The site on this target, a PTS EIIB type-2 domain-containing protein, poses a mixed chemical problem. A binder has to cover exposed methionines and valines while also accommodating lysine charges and the polar backbone of a glycine-containing loop.

Target sequence: MAAKVVVACGHGIATSHMVAQKVTKLLAAEGVEANVVAVDMDSLAEQLKDADAYIPVVKTEEELDVPTFNGVAFVTGMGQDEELKRLIEAIRDK

The starting design, a helical minibinder of 85 residues: SMRTRGRLTAIALRMKRLAIRGEVALRRLAAARRAGDGRGAARHQRESDDLVDRNDPLADRFKAVAEADPEDLTPFIRDLVYRLF

Computed backbone of the complex, before any changes:
């Protein structure tokens, strides 16, 4: 079963969707299949229960059990390659 | 620099405008799917895909502008993204 990657942002769902589409394409280019889903903040806690990775574009104050990755990098491209490598290591090793 | 920060803000606002249009397209897509409107769903999906594609060159420009400045703009960029997105 493909890994589940949850993306969330603070201001609606469209940014999360754009990041999810980008991450899906980047993973596919590296031969990695994943179910990358954009979720709203109301459903985040429920969606994280079975997530293999989380990519917030919102400031996260909680310490989470799920591996968490920098959504700002995927929005801006700054440090994106490095963050993608970390994400791949986290979901491929499962 | 203040000049670089202004440029990054302007690009981010353009990206936010695309995100707002994307939000509308995604809501319309969901509504079309609930209604069984296959033609409408296909149209809204294409609009959503186009808006994602149009975002890519803005992100590229954002990165290029940020990287040209020797200042460590990481805290500024993080705060900007959190404020807008």
């Amino acid at each position: 079963m493909a890994a589940k990657v949850v993306v969330a942002c603070g201001h609606g769902i469209a940014t999360s969707h754009m990041v999810a589409q980008k991450v899906t394409k980047l993973l596919a280019a590296e031969g990695v299949e994943a179910n990358v889903v954009a979720v709203d903040m109301d459903s985040l806690a429920e969606q994280l229960k079975d997530a293999d990775a989380y990519i917030p574009v919102v400031k996260t104050e909680e310490e989470l059990d799920v591996p968490t990755f920098n959504g700002v990098a995927f929005v801006t491209g700054m440090g994106q390659d490095e963050e993608l490598k970390r994400l791949i290591e986290a979901i491929r090793d499962k | 620099s203040m000049r670089t920060r202004g440029r990054l803000t302007a690009i981010a606002l353009r990206m936010k405008r695309l995100a707002i249009r994307g939000e509308v397209a995604l809501r319309r897509l969901a509504a079309a799917r609930r209604a069984g409107d296959g033609r409408g769903a296909a149209r809204h999906q294409r609009e959503s895909d186009d808006l994602v594609d149009r975002n890519d060159p803005l992100a590229d420009r954002f990165k290029a502008v940020a990287e040209a400045d020797p200042e460590d703009l990481t805290p500024f960029i993080r705060d900007l993204v959190y404020r807008l997105f």

All complexes described here are computer models, so their contacts and binding outcomes are predicted rather than measured. Each mutant is made from, and compared with, the best design so far, called the template. Mutations are always in the binder.

## Leu26 to Phe

Leu26 to Phe, in the first helix, leaves predicted binding about the same. Leucine lies against the target's Ala14 and His17, while the ring keeps only His17. Gains elsewhere, including a hydrogen bond from binder Ser48 to target Gln21, may offset the losses. The template stays.

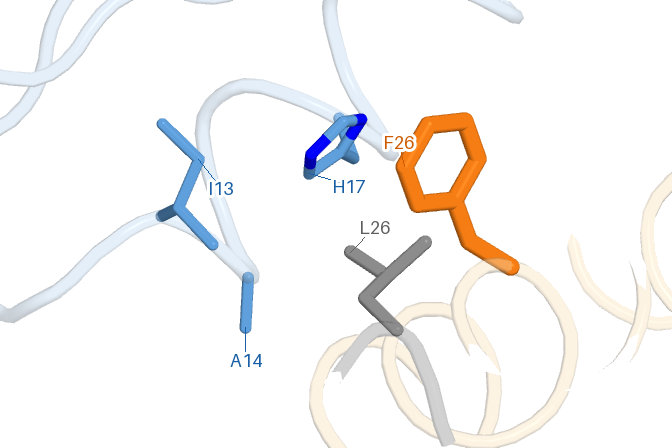
Leu26 to Phe near target Ile13, Ala14 and His17, with the old side chain gray, the new one orange and target residues blue. In every panel, a dashed line is a polar contact in that particular model; the discussion ignores those that don't recur across predictions.

## Asn55 to Leu

Asn55 to Leu, in the second helix, gives neither a better nor a poorer predicted binder and is not kept. Either side chain rests against the target's Met18. Leucine is chemically the closer match, but binder Val52 loses its own contact with that methionine, perhaps cancelling any benefit.

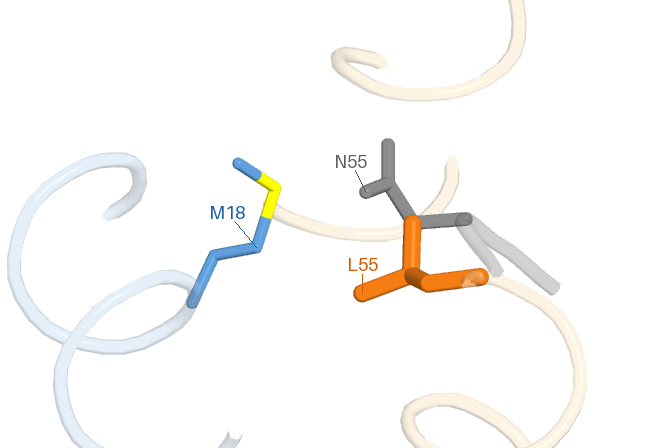
Asn55 to Leu beside target Met18.

## Asp49 to Ser

Asp49 to Ser has little effect on the predicted stability of the complex. This second-helix aspartate only grazes the target's Gln21, and serine makes no lasting contact, so the charge seems dispensable. The template is unchanged.

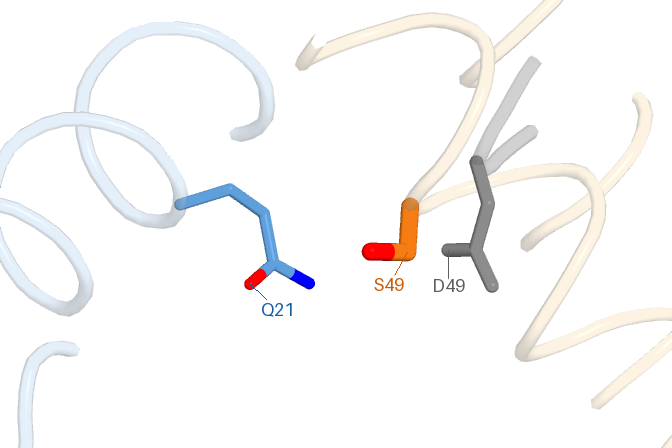
Asp49 to Ser near target Gln21.

## Leu26 to His

With Leu26 to His, predicted binding is level with the template, which stays. Like phenylalanine, histidine keeps the target's His17 and gives up Ala14, while binder Glu23 gains a hydrogen bond to that same His17. Position 26 appears to tolerate quite different side chains.

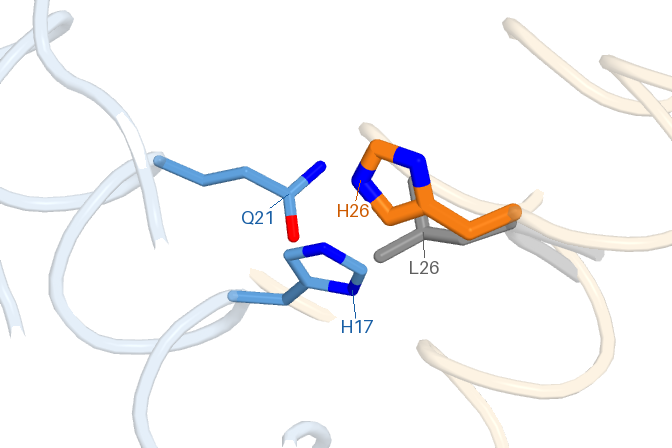
Leu26 to His near target His17 and Gln21, with the old binder laid onto the new pose.

## Tyr82 to Glu

Tyr82 to Glu, in the third helix, is predicted to destabilize the complex and is dropped. Tyrosine covers the target's Val57, Val58, Lys59 and Val72. Glutamate leaves that patch, making only a backbone hydrogen bond to target His11. A carboxylate is probably a poor substitute for a broad ring on such a nonpolar surface.

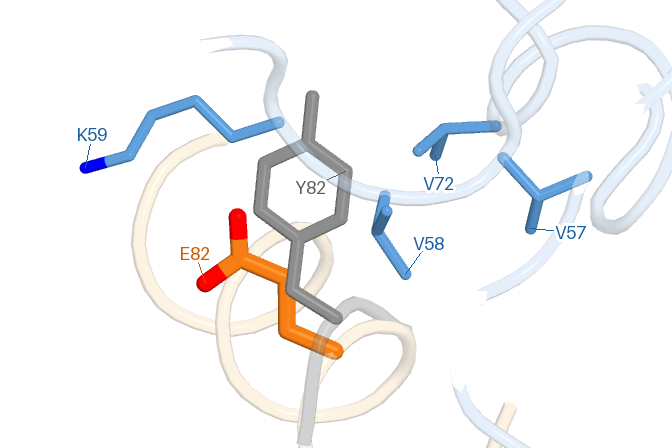
Tyr82 to Glu with target Val57, Val58, Lys59 and Val72.

## Leu84 to Gln

Leu84 to Gln yields a comparable predicted binder and is not carried forward. The leucine, at the end of the third helix, just brushes the target's His11, and glutamine finds no steady partner. There seems to be little interaction here to lose.

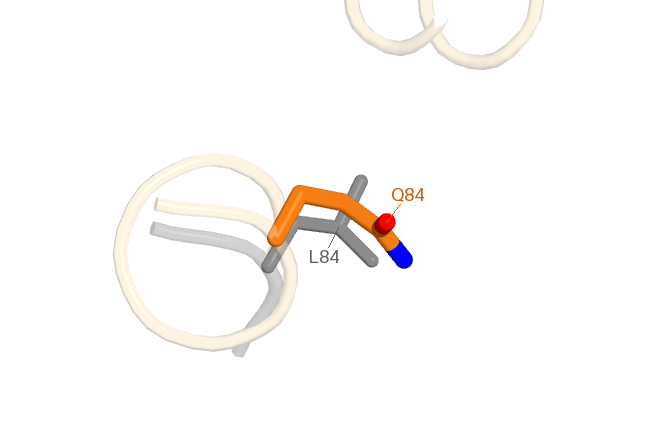
Leu84 to Gln, with no target residue close enough to draw.

## Glu23 to Leu

Glu23 to Leu, in the first helix, makes a far poorer predicted binder and is discarded. Glutamate nestles against the target's Gly12, Ile13 and Ala14, hydrogen bonding to the backbone of Ile13 and Ala14 where a loop becomes a helix. Such places typically expose NH groups that suit a carboxylate, and leucine cannot satisfy them. This explanation is inferred from the template, since the mutant cannot be placed reliably on the target.

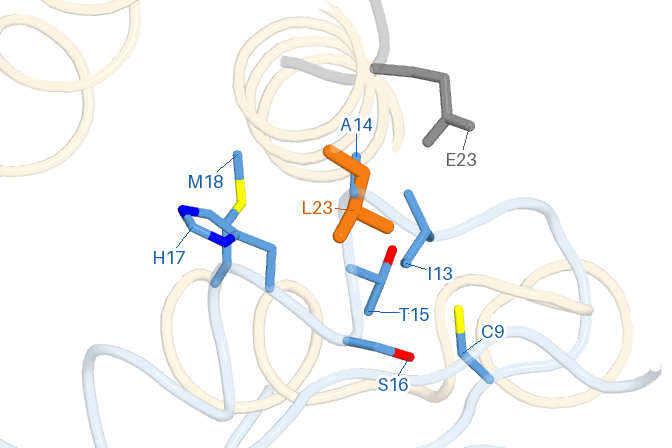
Glu23 to Leu, laid onto the earlier design's pose, with target Cys9 and Ile13 through Met18.

## Ala66 to Met

Ala66 to Met, in the second helix, is predicted to destabilize the complex, so alanine stays. Both residues touch the target's Met78, but in the mutant, binder Lys63 and Glu67 lose hold of it, and Lys63 also leaves target Gly77. The larger side chain may crowd out its neighbors.

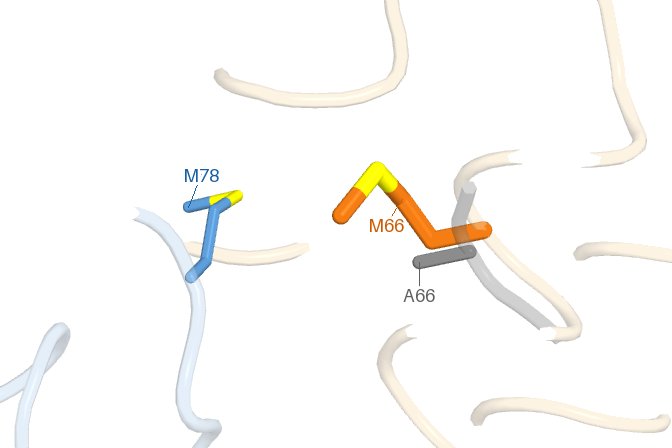
Ala66 to Met beside target Met78.

## Lys63 to Asn

A poorer predicted binder results from Lys63 to Asn, and the template stands. This second-helix lysine lies along the target's Gly77 and Met78, whereas asparagine only skims them and Thr76. Lysine's long hydrocarbon stem probably supplies packing that a short amide cannot.

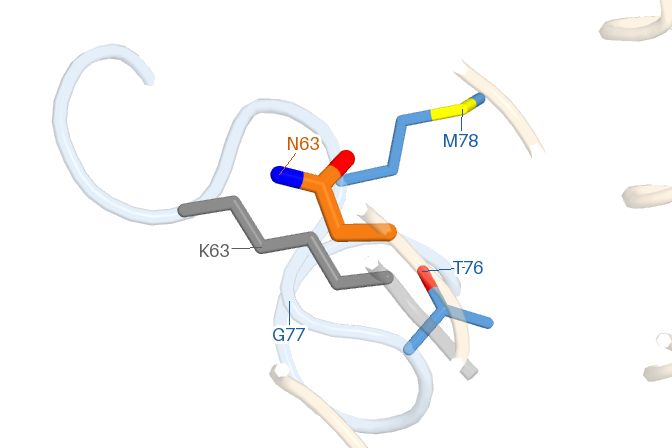
Lys63 to Asn with target Thr76, Gly77 and Met78.

## Tyr82 to Gln

The Tyr82 to Gln mutant is a poorer predicted binder and is set aside. Of the target patch under the tyrosine, glutamine retains only Val58, alongside a backbone hydrogen bond to target His11. Since neutral glutamine and charged glutamate both fall short, loss of the ring is a likelier cause than charge alone.

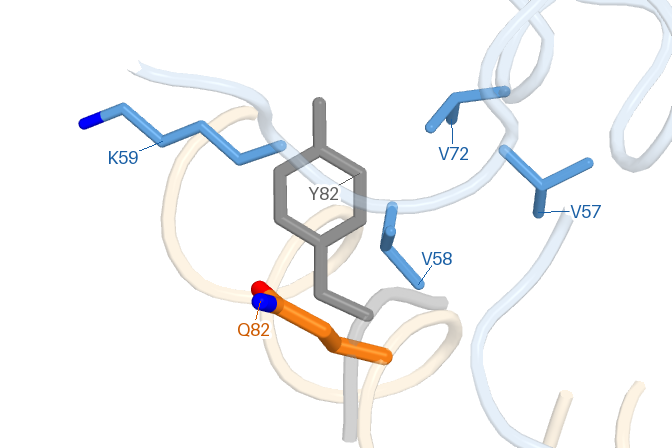
Tyr82 to Gln with target Val57, Val58, Lys59 and Val72.

## Arg39 to Ala

Arg39 to Ala, in the second helix, is predicted to stabilize the complex, and this mutant becomes the template. Neither residue is in steady contact with the target, so the contacts do not explain the gain.

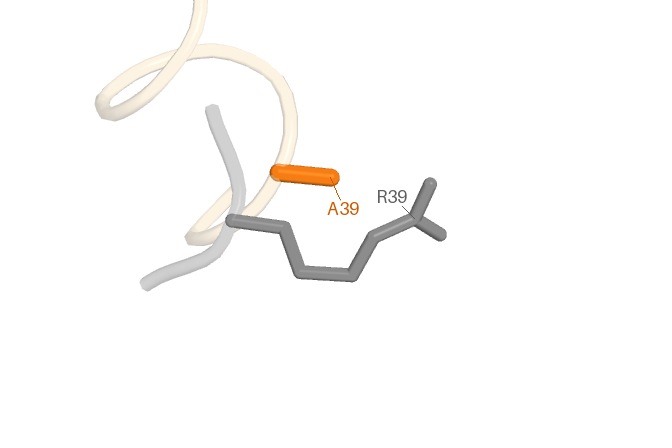
Arg39 to Ala, with no target residue near enough to show.

## Asp56 to Phe

On the Ala39 template, Asp56 to Phe makes no appreciable difference to predicted binding and is not adopted. The second-helix aspartate hardly reaches the target's Lys25, while phenylalanine leans on both Lys22 and Lys25. However, binder Phe85 loses its backbone hydrogen bond with target Gly10, which may balance the added packing.

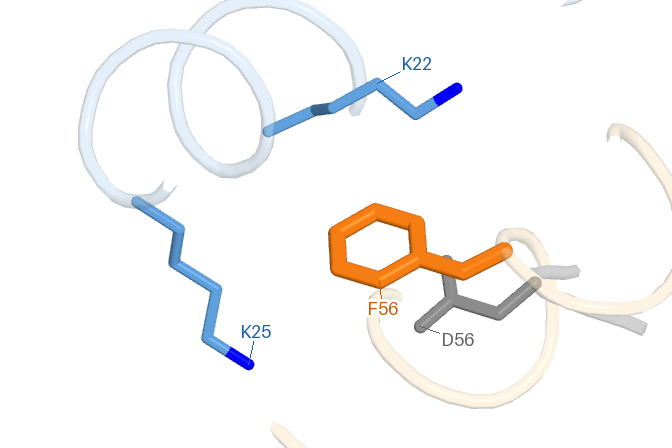
Asp56 to Phe beside target Lys22 and Lys25.

## Ala59 to Gln

Ala59 to Gln, in the second helix, gives a better predicted binder and joins Ala39 in the template. Alanine scarcely meets the target's Lys22, Val75 and Thr76. Glutamine hydrogen bonds to target Lys22 and the backbone of Phe74 and Val75, and fits against Thr76 and Gly77. Its length and polar tip appear to bridge a gap, outweighing the loss of binder Glu23's hydrogen bonds to the target backbone.

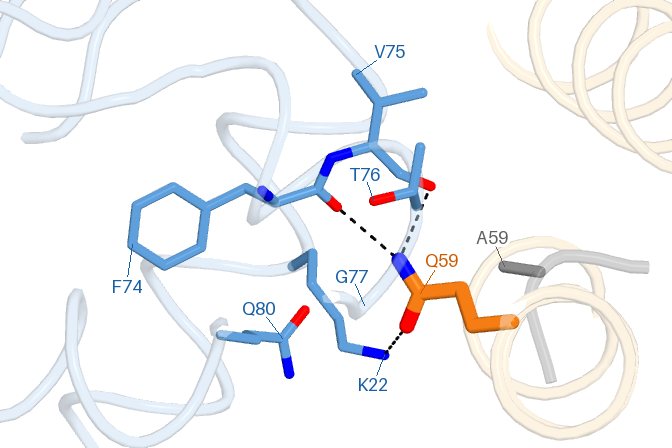
Ala59 to Gln with target Lys22, Phe74 through Gly77, and Gln80.

## Leu84 to Asn

Predicted binding is essentially unchanged by Leu84 to Asn, and the template keeps leucine. Its glancing contact with the target's His11 disappears with nothing in its place. As with glutamine, this suggests that the side chain contributes little.

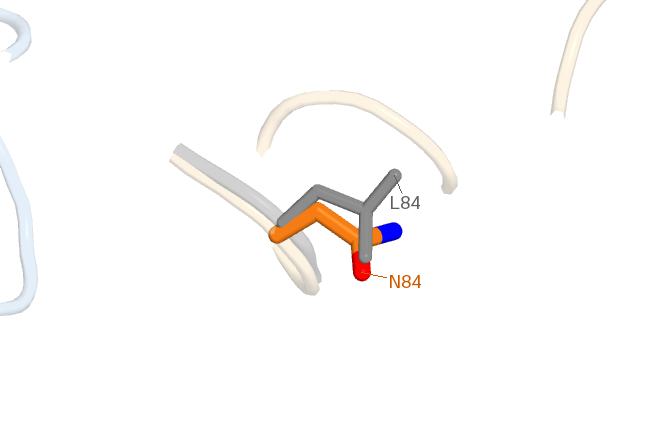
Leu84 to Asn, with no target residue within drawing range.

## Leu18 to Pro

Leu18 to Pro is predicted to destabilize the complex greatly and is rejected. Leucine has only marginal contact with the target's Met18, and proline has no steady contact. Binder Ser48 also loses its hydrogen bond to target Gln21, but these changes seem too small for the effect. More likely, proline, which lacks a backbone NH, disrupts the first helix, which also carries binder Glu23.

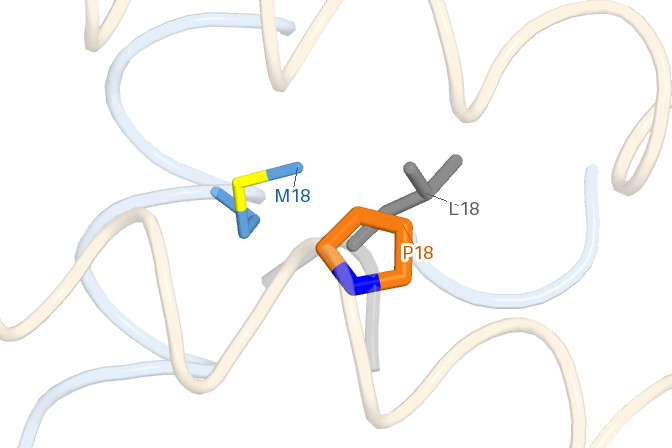
Binder Leu18 to Pro near target Met18.

## Ile77 to Glu

Ile77 to Glu, in the third helix, produces a poorer predicted binder and is not retained. Isoleucine lightly touches the target's Val72 and Thr76, and glutamate is similarly peripheral to Val72 and Met78. Binder Arg83 loses a backbone hydrogen bond to target His11. Placing a charge in largely nonpolar surroundings may add to the cost.

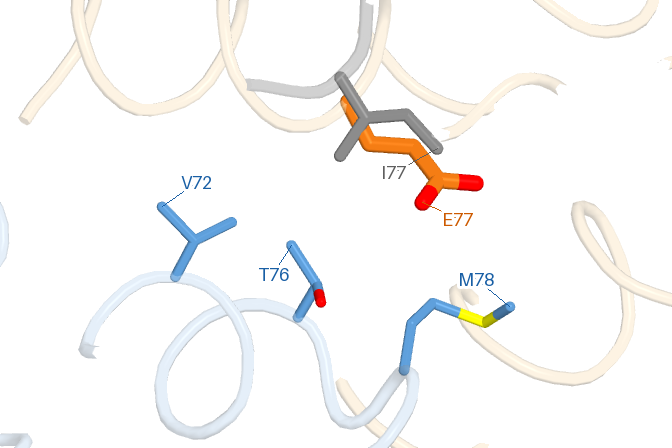
Ile77 to Glu with target Val72, Thr76 and Met78.

## Gln59 to Met

Gln59 to Met is predicted to destabilize the complex, so glutamine remains. Methionine reaches the target's Lys22 and Val75 but makes none of glutamine's hydrogen bonds. Binder Glu23 regains its bonds to the target backbone without making up the difference. As the side chains are similar in size, the amide seems to be what matters.

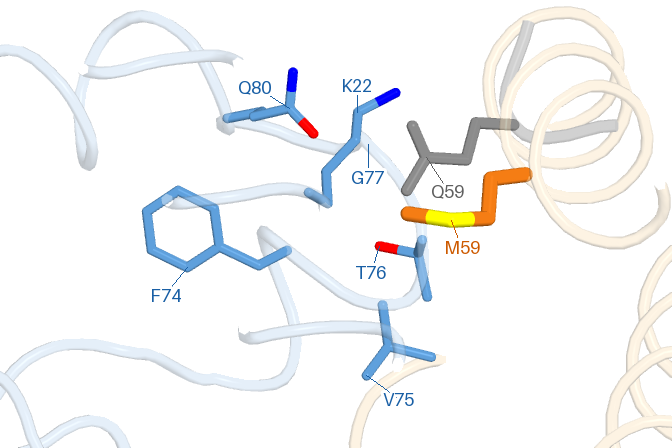
Gln59 to Met with target Lys22, Phe74 through Gly77, and Gln80.

## Asp56 to Phe alongside Gln59

Asp56 to Phe, now on the template carrying Gln59, gives a better predicted binder and is kept. Here aspartate forms salt bridges with the target's Lys22 and Lys25, which the ring trades for packing against Met18 and Lys22. Binder Glu23 also recovers its hydrogen bonds to the backbone of target Ile13 and Ala14. The same mutation was neutral before, so binder Gln59 may favor a fit in which the ring can reach the methionine.

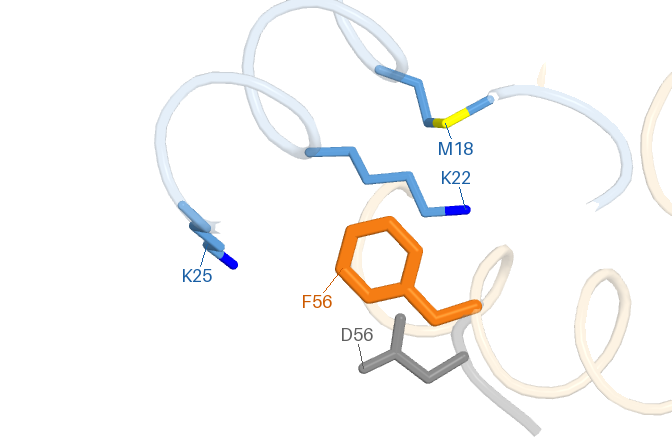
Asp56 to Phe with target Met18, Lys22 and Lys25.

## What the target wants

The best design combines Arg39 to Ala, Ala59 to Gln and Asp56 to Phe. It is a far better predicted binder than the start, and its interface is modeled with confidence.

Final sequence: SMRTRGRLTAIALRMKRLAIRGEVALRRLAAARRAGDGAGAARHQRESDDLVDRNFPLQDRFKAVAEADPEDLTPFIRDLVYRLF

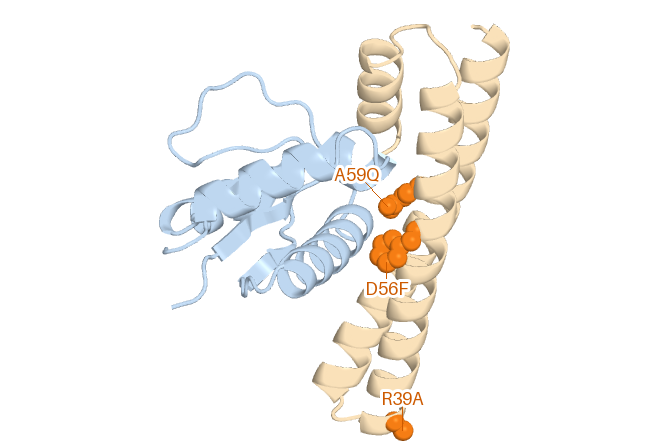
The final complex, with the target pale blue, the binder pale orange and side chains that differ from the start as orange spheres.

The predictions favor a carboxylate at binder position 23, facing the backbone of target Ile13 and Ala14, and an aromatic ring at 82 over the target's valine patch. At binder position 59 they favor a long amide, which in the final model hydrogen bonds to target Lys22 and lies against Met18 and Val75. With that glutamine present, phenylalanine is preferred to aspartate at 56. Around target Met78, the binder does best with a long side chain at 63 and a small one at 66. Binder Phe85 adds backbone hydrogen bonds with target Gly10 and His11, although no mutant tests it.

Binder positions 26, 49, 55 and 84 tolerate the substitutions tried, and alanine is favored at 39 for no evident reason. The predictions argue against nonpolar replacements at 23 or 59, giving up the ring at 82 for a polar chain, a negative charge at 77, and proline at 18 within the first helix.